Student: The target is a Nudix hydrolase domain-containing protein. Where does the nanobody sit on it?

Target sequence: MQRITNCVYIKDNQALLLQKPRRDWWVAPGGKMEPGESVRDAVIREYREETGIYVKNPEIKGIFTFIIKDGNDVVSEWMMFTFLATEGDGLMLEESPEGILEWQPVEAIQSLDMAEGDRHILEYVVHGQGVIYGTFTYTKDFELLSYRLDPS

Starting nanobody: DVQLVESGGGLVQPGGSLRLSCAASGRTIRNLVMGWFRQAPGKAREFVVAINPAGRTDDAVSLEGRFTISRDNAKNTVYLQINSLRPEDTAVYYCASATFLNPYGQYTESDFDYWGQGTLVTVSS

The two are predicted to dock like this:
């Protein structure tokens, strides 16, 4: 099972987001955990690799299970650990190997193109209290079939 | 299981174009993600491009859009069109398949289940 970490980094009421090429979707920067890492170590490493920024004291905000269905069959499943950070060091990369980095006003996040489940995730990560848990079920084309959020 | 066989490699001049083919057997590719990787001498295998069952593509940013994947489900075949060839494109090119690619992460070898044996592309100096 894959384990994915990502982080919403907020500075001066703006979030640093990444637009993936040829998809038009915005995501919080992150990536796969490596063997032996904690989720916290993984998110700090991945965030620095993609953005150049070393996020400090990232706080876990969400723990999610993603399920991909093909008809009635489950064909993929992974976990995602979403963090919030408000402090960081370093300079943003001019060119990310993963796409286009841009600061987006927090109030504009919900208007960006993204996976439908991410609208729920980012809303809670940015504005909510505590840790949210959830399950998101998608088709193979990443169309949302169902979801459940379990606020703490 | 799916078996993948690449063809179309060879010697080409800089600035030229080449089309690689990947013939699949044992299973239809209709519902599979298909992709291409390459491995230059002395380097790790790197992601080039992928196409999902709906026809959505994703390619490596560093390749500047010179690599285009397409699929023909009726022929159970995937293609890689390579344009504006450069000497650094010299590599063995591999076709690969996956049931699903996670859109939150980078695409690596471990995301793909089945692989072809590769076809060599040499760009002359």
């Amino acid at each position: 099972m894959q384990r994915i970490t990502n982080c919403v980094y907020i500075k001066d009421n703006q979030a640093l987001l990444l637009q993936k090429p040829r998809r038009d979707w915005w995501v919080a920067p992150g990536g796969k955990m490596e063997p032996g890492e904690s989720v916290r170590d993984a998110v700090i490493r991945e965030y620095r690799e993609e953005t150049g920024i070393y996020v400090k004291n990232p706080e876990i905000k969400g723990i999610f299970t993603f399920i991909i269905k093909d008809g009635n069959d489950v064909v993929s499943e992974w976990m995602m650990f979403t963090f919030l950070a408000t402090e960081g060091d370093g300079l943003m990369l001019e060119e990310s190997p993963e796409g286009i980095l841009e600061w987006q006003p927090v109030e504009a996040i919900q208007s960006l193109d993204m996976a439908e489940g991410d609208r729920h995730i980012l809303e809670y990560v940015v504005h909510g209290q505590g840790v949210i848990y959830g399950t998101f079920t998608y088709t193979k084309d990443f169309e949302l079939l169902s979801y459940r959020l379990d606020p703490s | 299981d799916v078996q993948l066989v690449e063809s179309g490699g060879g010697l080409v001049q800089p600035g030229g174009s080449l089309r690689l083919s990947c013939a699949a057997s044992g299973r239809t590719i209709r519902n599979l993600v298909m992709g291409w990787f390459r491995q230059a001498p002395g380097k790790a295998r790197e992601f080039v491009v992928a196409i999902n069952p709906a026809g959505r593509t994703d390619d490596a940013v560093s390749l500047e859009g010179r690599f285009t994947i397409s699929r023909d489900n009726a022929k159970n075949t995937v293609y890689l069109q390579i344009n504006s060839l450069r000497p650094e494109d010299t590599a063995v090119y591999y076709c690969a398949s996956a049931t699903f690619l996670n859109p939150y992460g980078q695409y690596t070898e471990s995301d793909f289940d089945y692989w072809g044996q590769g076809t060599l592309v040499t760009v002359s100096s």

Tutor: On strands and loops, where the target's aromatic Trp78 and Phe142 lie among charged residues such as Arg22, Lys32 and Asp118. Numbering runs sequentially along each chain, without an antibody scheme. All structures and binding effects here are computed, and none has been tested experimentally.

Student: What does Y104M/D111S do to the nanobody?

Tutor: Computed binding goes down sharply, with no reliable pose. In CDR3, Tyr104 normally lies against the target's Phe66, Trp78 and Phe142 and hydrogen-bonds to its Asp118, while binder Asp111 forms a salt bridge with target Lys32. Either loss could be responsible.

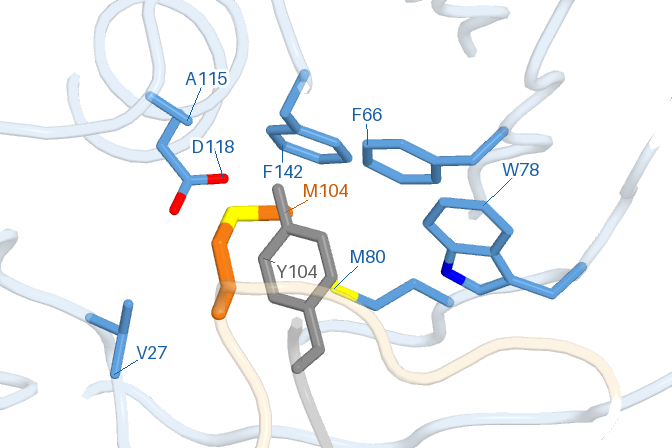
Y104M near Trp78 and Asp118, with the old side chain gray, the new one orange and target residues blue. Dashes in these pictures mark polar contacts in a single prediction; a bond that most other predictions lack is treated as absent in the text.

Student: And N31S/D111T?

Tutor: It ranks far lower and cannot be placed with confidence. Binder Asn31 bonds to target Lys140 through the backbone, which serine could preserve. Threonine lacks Asp111's charge for Lys32, making it the likelier culprit, though neither edit is isolated.

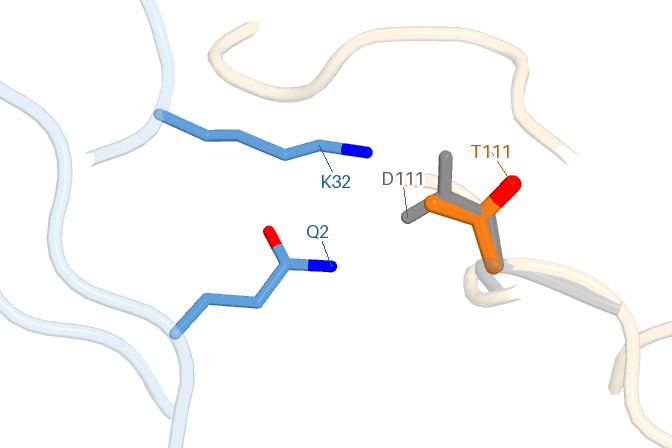
D111T overlaid on the earlier pose, near target Gln2 and Lys32.

Student: What about N102T/P103G?

Tutor: That is a much poorer predicted binder, with an uncertain pose. Binder Asn102 hydrogen-bonds to target Gln2, and Pro103 rests against the target's Trp78 and Phe142. Threonine may miss that bond, and glycine may loosen the loop.

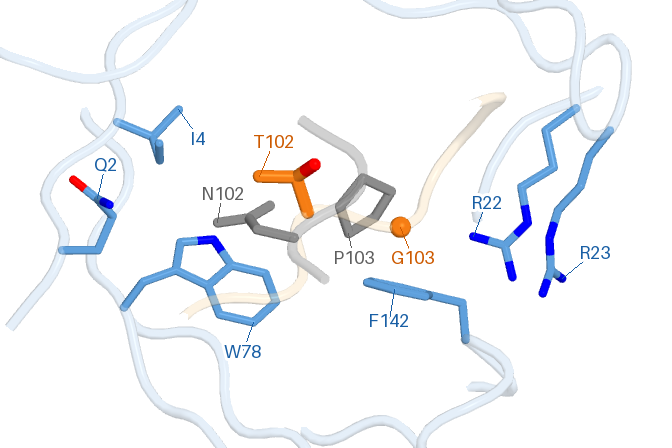
N102T/P103G near target Gln2, Trp78 and Phe142.

Student: How does P53S fare?

Tutor: It ranks higher and becomes the working design. Proline and serine at this CDR2 position both merely graze target Lys140, so the contacts don't explain the gain.

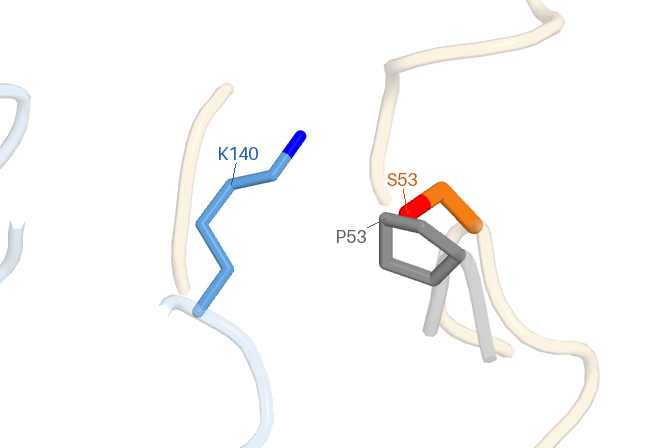
P53S beside target Lys140.

Student: What happens with R56V/F100L?

Tutor: The predicted effect is strongly negative, and no dependable pose emerges. Binder Arg56 touches target Arg23 despite their like charges, while Phe100 lies against the target's Ile68, Ser76 and Trp78. Lost packing may outweigh any relief from repulsion.

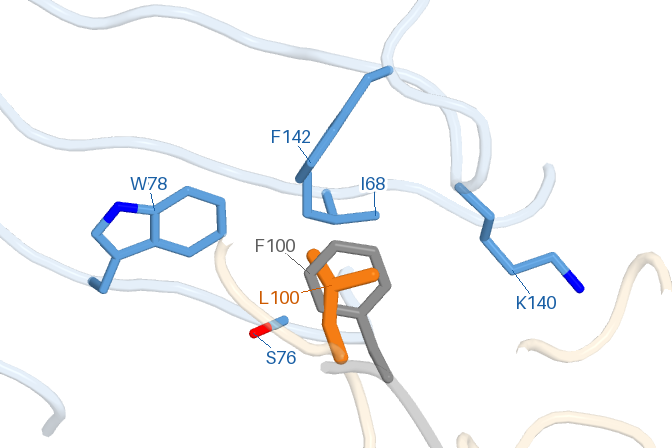
F100L among target Ile68, Trp78 and Lys140.

Student: And S53G/F100Y?

Tutor: Computed binding goes far down, leaving the placement unresolved. Tyrosine keeps Phe100's ring, but its hydroxyl may fit poorly there. Glycine could also make CDR2 too flexible.

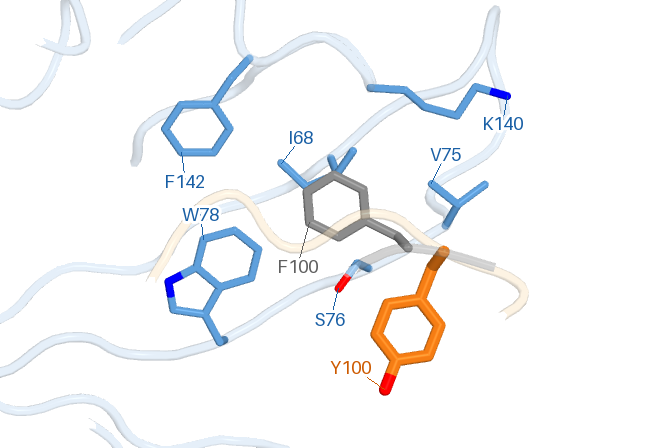
F100Y overlaid on the earlier pose, near target Ile68 and Trp78.

Student: What does Y104L do alone?

Tutor: It is predicted to bind more weakly. The pose shifts, and leucine meets the target's Lys20, Trp25 and Val27, giving up tyrosine's aromatic neighbors and its bond to Asp118. Binder Asn102 also loses target Gln2, suggesting that tyrosine anchors the surrounding loop.

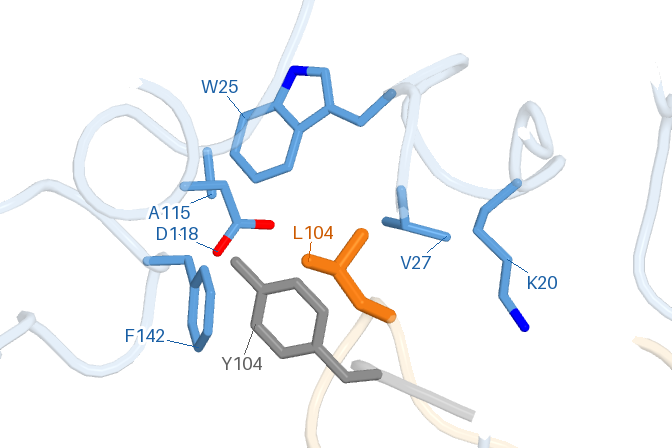
Y104L, with the old binder overlaid on the new pose, near target Lys20, Trp25 and Asp118.

Student: How about T99L/Q106K?

Tutor: Computed binding goes up, and both edits join the working design. Leu99 only brushes the target. Lys106 keeps the backbone bond to target Lys32 but loses glutamine's contacts with Glu98, while binder Asn102 gains packing against Lys32. A positive charge may suit the nearby target glutamates, though no salt bridge appears and neither edit can take sole credit.

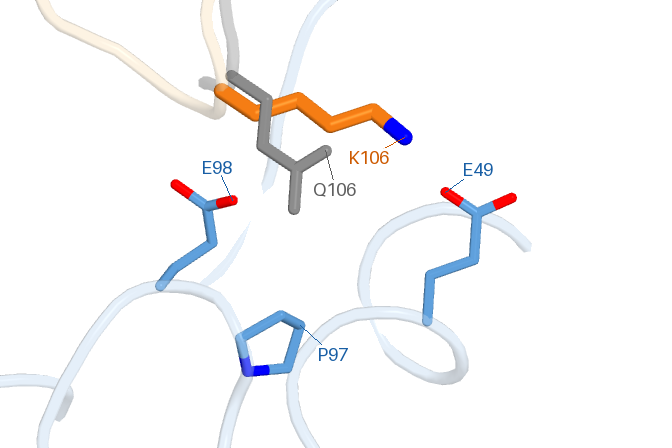
Q106K near target Glu49, Pro97 and Glu98.

Student: And R30S?

Tutor: It ranks about the same, so Arg30 stays. Neither side chain at this CDR1 position has a lasting contact with the target.

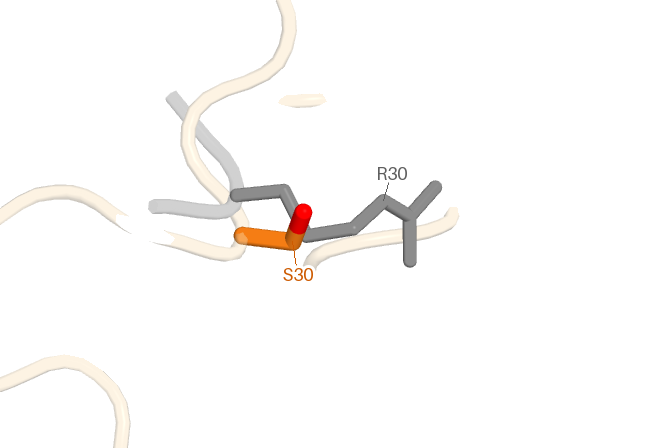
R30S, with no target residue close enough to draw.

Student: What comes of T108Y/D111T?

Tutor: A far poorer predicted binder, without a trustworthy pose. Binder Asp111 engages target Gln2 and Lys32, and threonine again removes its charge. Tyrosine may also crowd a spot where Thr108 only skims Lys32.

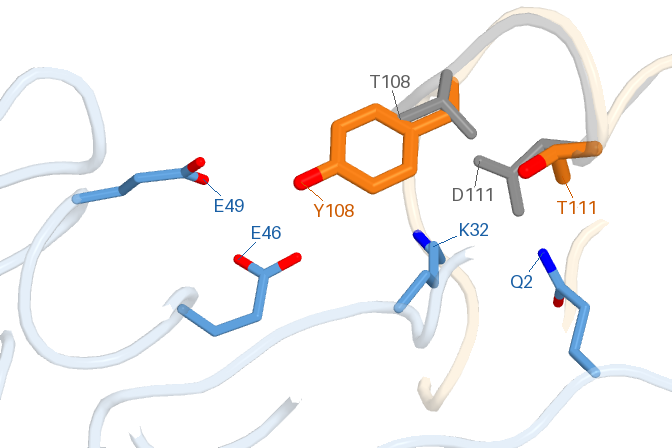
T108Y/D111T overlaid on the earlier pose, near target Gln2 and Lys32.

Student: What about N102I?

Tutor: The predicted effect is negative. Isoleucine still touches target Ile4 and Trp78 but cannot make asparagine's hydrogen bond to Gln2. Binder Tyr104 loses some packing too, so the amide may help position the loop.

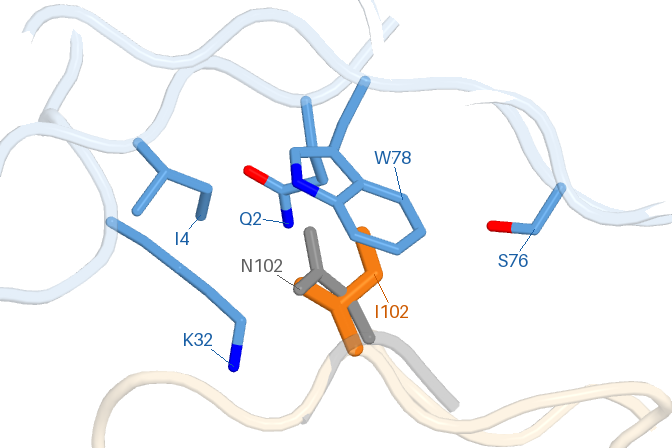
N102I near target Gln2, Ile4 and Trp78.

Student: And F100L by itself?

Tutor: It ranks far lower, with no convincing placement, so this edit is damaging even with Arg56 intact. Leucine is hydrophobic but probably cannot cover the target's Ile68, Trp78 and Phe142 as the broad, flat ring does.

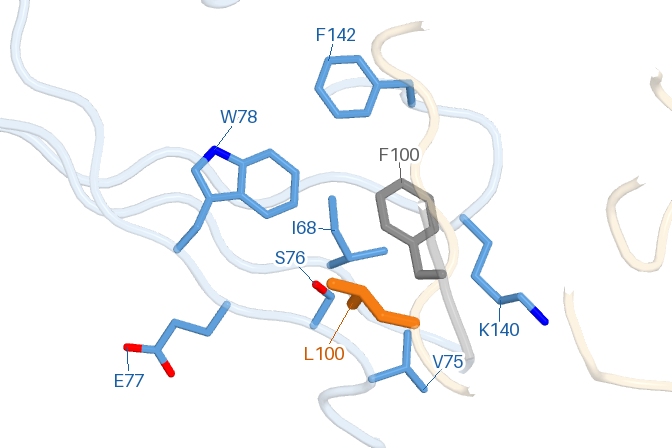
F100L overlaid on the earlier pose, near target Ile68, Trp78 and Phe142.

Student: How does N31S/T57Y/G105V/S110E do?

Tutor: It is predicted to bind more tightly and becomes the working design. Tyr57 reaches target Arg22, where threonine has no stable contact. Val105 settles against target Ile4 and Lys32, plausibly filling space that glycine leaves open. Ser31 makes a backbone bond to target Lys140, and Glu110 just brushes Lys32. The added packing may explain the gain, but the edits share the credit.

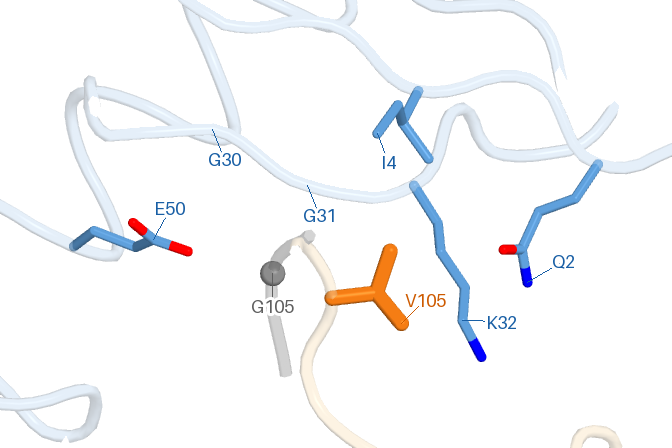
G105V near target Ile4 and Lys32.

Student: What about R56Y/N102V/P103D/E110Q?

Tutor: Computed binding goes down steeply, and the pose is uncertain. Valine cannot reproduce Asn102's bond to target Gln2, and aspartate puts a charge where Pro103 meets the target's Trp25 and Phe142. Both are plausible causes, though the other edits may contribute.

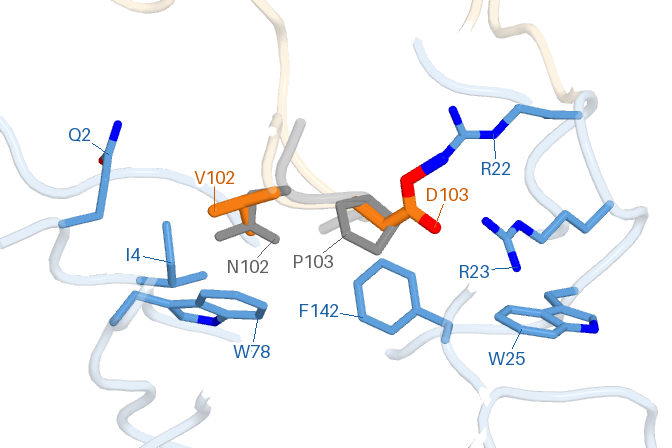
N102V/P103D near target Gln2, Trp25 and Phe142.

Student: And R56Y/D58M/P103F/D111I?

Tutor: This design ranks much lower. Tyr56 and Met58 touch target Arg23 and Pro21 respectively, and Phe103 keeps proline's aromatic partners. Ile111, however, loses the bond to Gln2 and the bridge to Lys32, and binder Thr108 lets go of Lys32 as well. Packing apparently cannot replace those polar links.

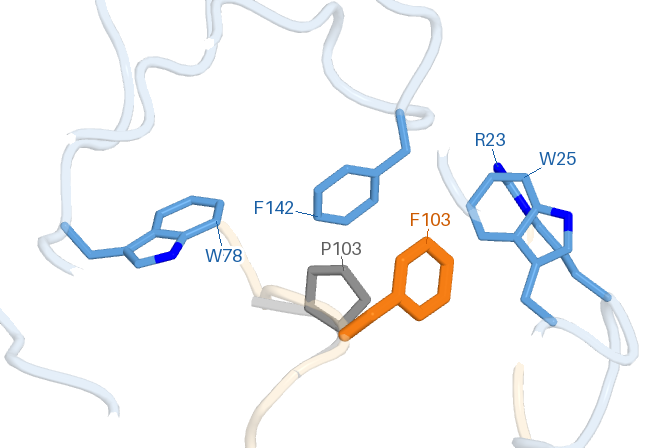
P103F near target Trp25 and Phe142.

Student: What does Y57R/Y104D give?

Tutor: A poorer predicted binder. Arg57 loses tyrosine's contact with target Arg22, perhaps through repulsion. Asp104 forms a salt bridge with target Arg23 but abandons the aromatic pocket, where target Asp118 would probably repel another acid.

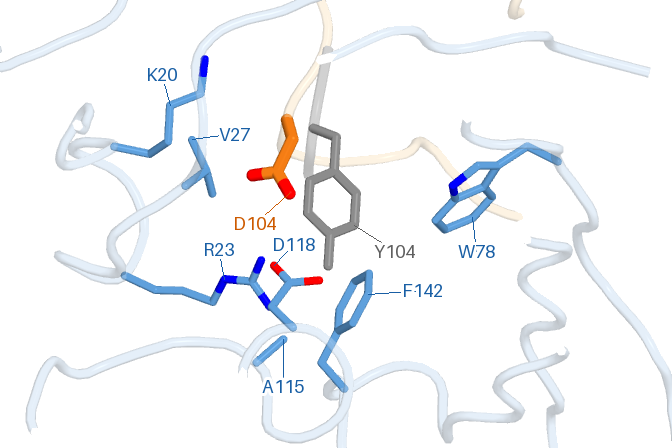
Y104D near target Arg23, Trp78 and Asp118.

Student: How about P103R/Y104F?

Tutor: It is predicted to bind far more weakly. Phe104 retains much of the ring packing but has no hydroxyl for target Asp118, while Arg103 brings a positive charge close to target Arg23. Either could account for the drop.

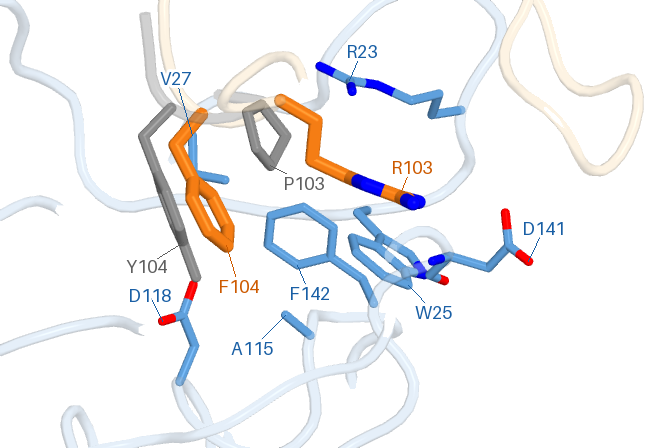
P103R/Y104F near target Arg23, Asp118 and Phe142.

Student: And L99T/F100I/Y104N/T108S?

Tutor: The predicted effect is strongly negative. Ile100 loses target Trp78 and Phe142, and Asn104 keeps only target Val27. Thr99 remains peripheral and Ser108 preserves the bond to Lys32, so the missing rings are the likeliest cause.

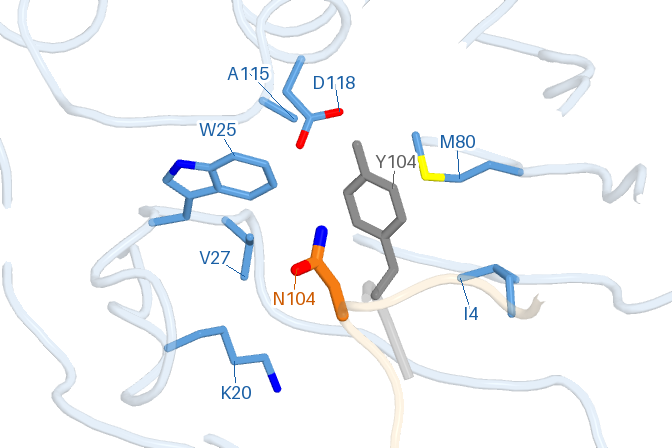
Y104N near target Val27 and Asp118.

Student: Which design is best overall?

Tutor: The one carrying N31S/P53S/T57Y/T99L/G105V/Q106K/S110E. It ranks far higher than the start, and its interface is predicted with confidence.

Final nanobody: DVQLVESGGGLVQPGGSLRLSCAASGRTIRSLVMGWFRQAPGKAREFVVAINSAGRYDDAVSLEGRFTISRDNAKNTVYLQINSLRPEDTAVYYCASALFLNPYVKYTEEDFDYWGQGTLVTVSS

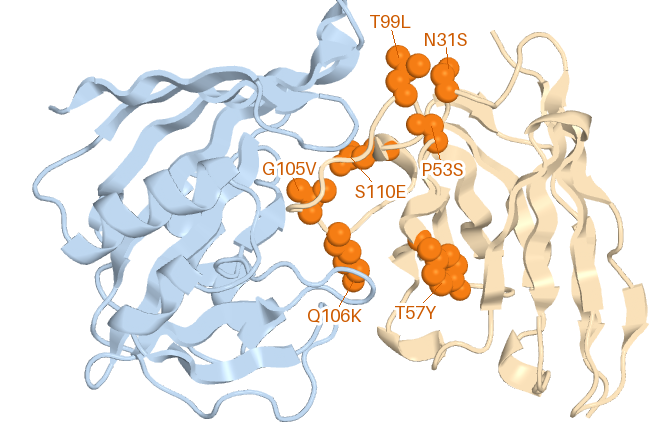
The final complex, with the target pale blue, the binder pale orange and side chains that differ from the start as orange spheres.

Student: So what does this target want from a binder?

Tutor: The predictions favor a CDR3 anchored by aromatic rings: Phe100 against the target's Ile68, Trp78 and Phe142, and Tyr104 in the neighboring pocket, bonded to target Asp118. They also favor Asn102, whose amide reaches target Gln2. Single edits support each of these choices.

Combined edits suggest, less directly, keeping an acid at binder position 111 for target Lys32 and proline at 103 against target Trp25 and Phe142. They are also consistent with a small hydrophobic side chain at 105 and a tyrosine at 57 beside target Arg22. The predictions argue against shrinking the aromatic anchors, trading the polar links for hydrophobic side chains, or placing charges at 103 and 104.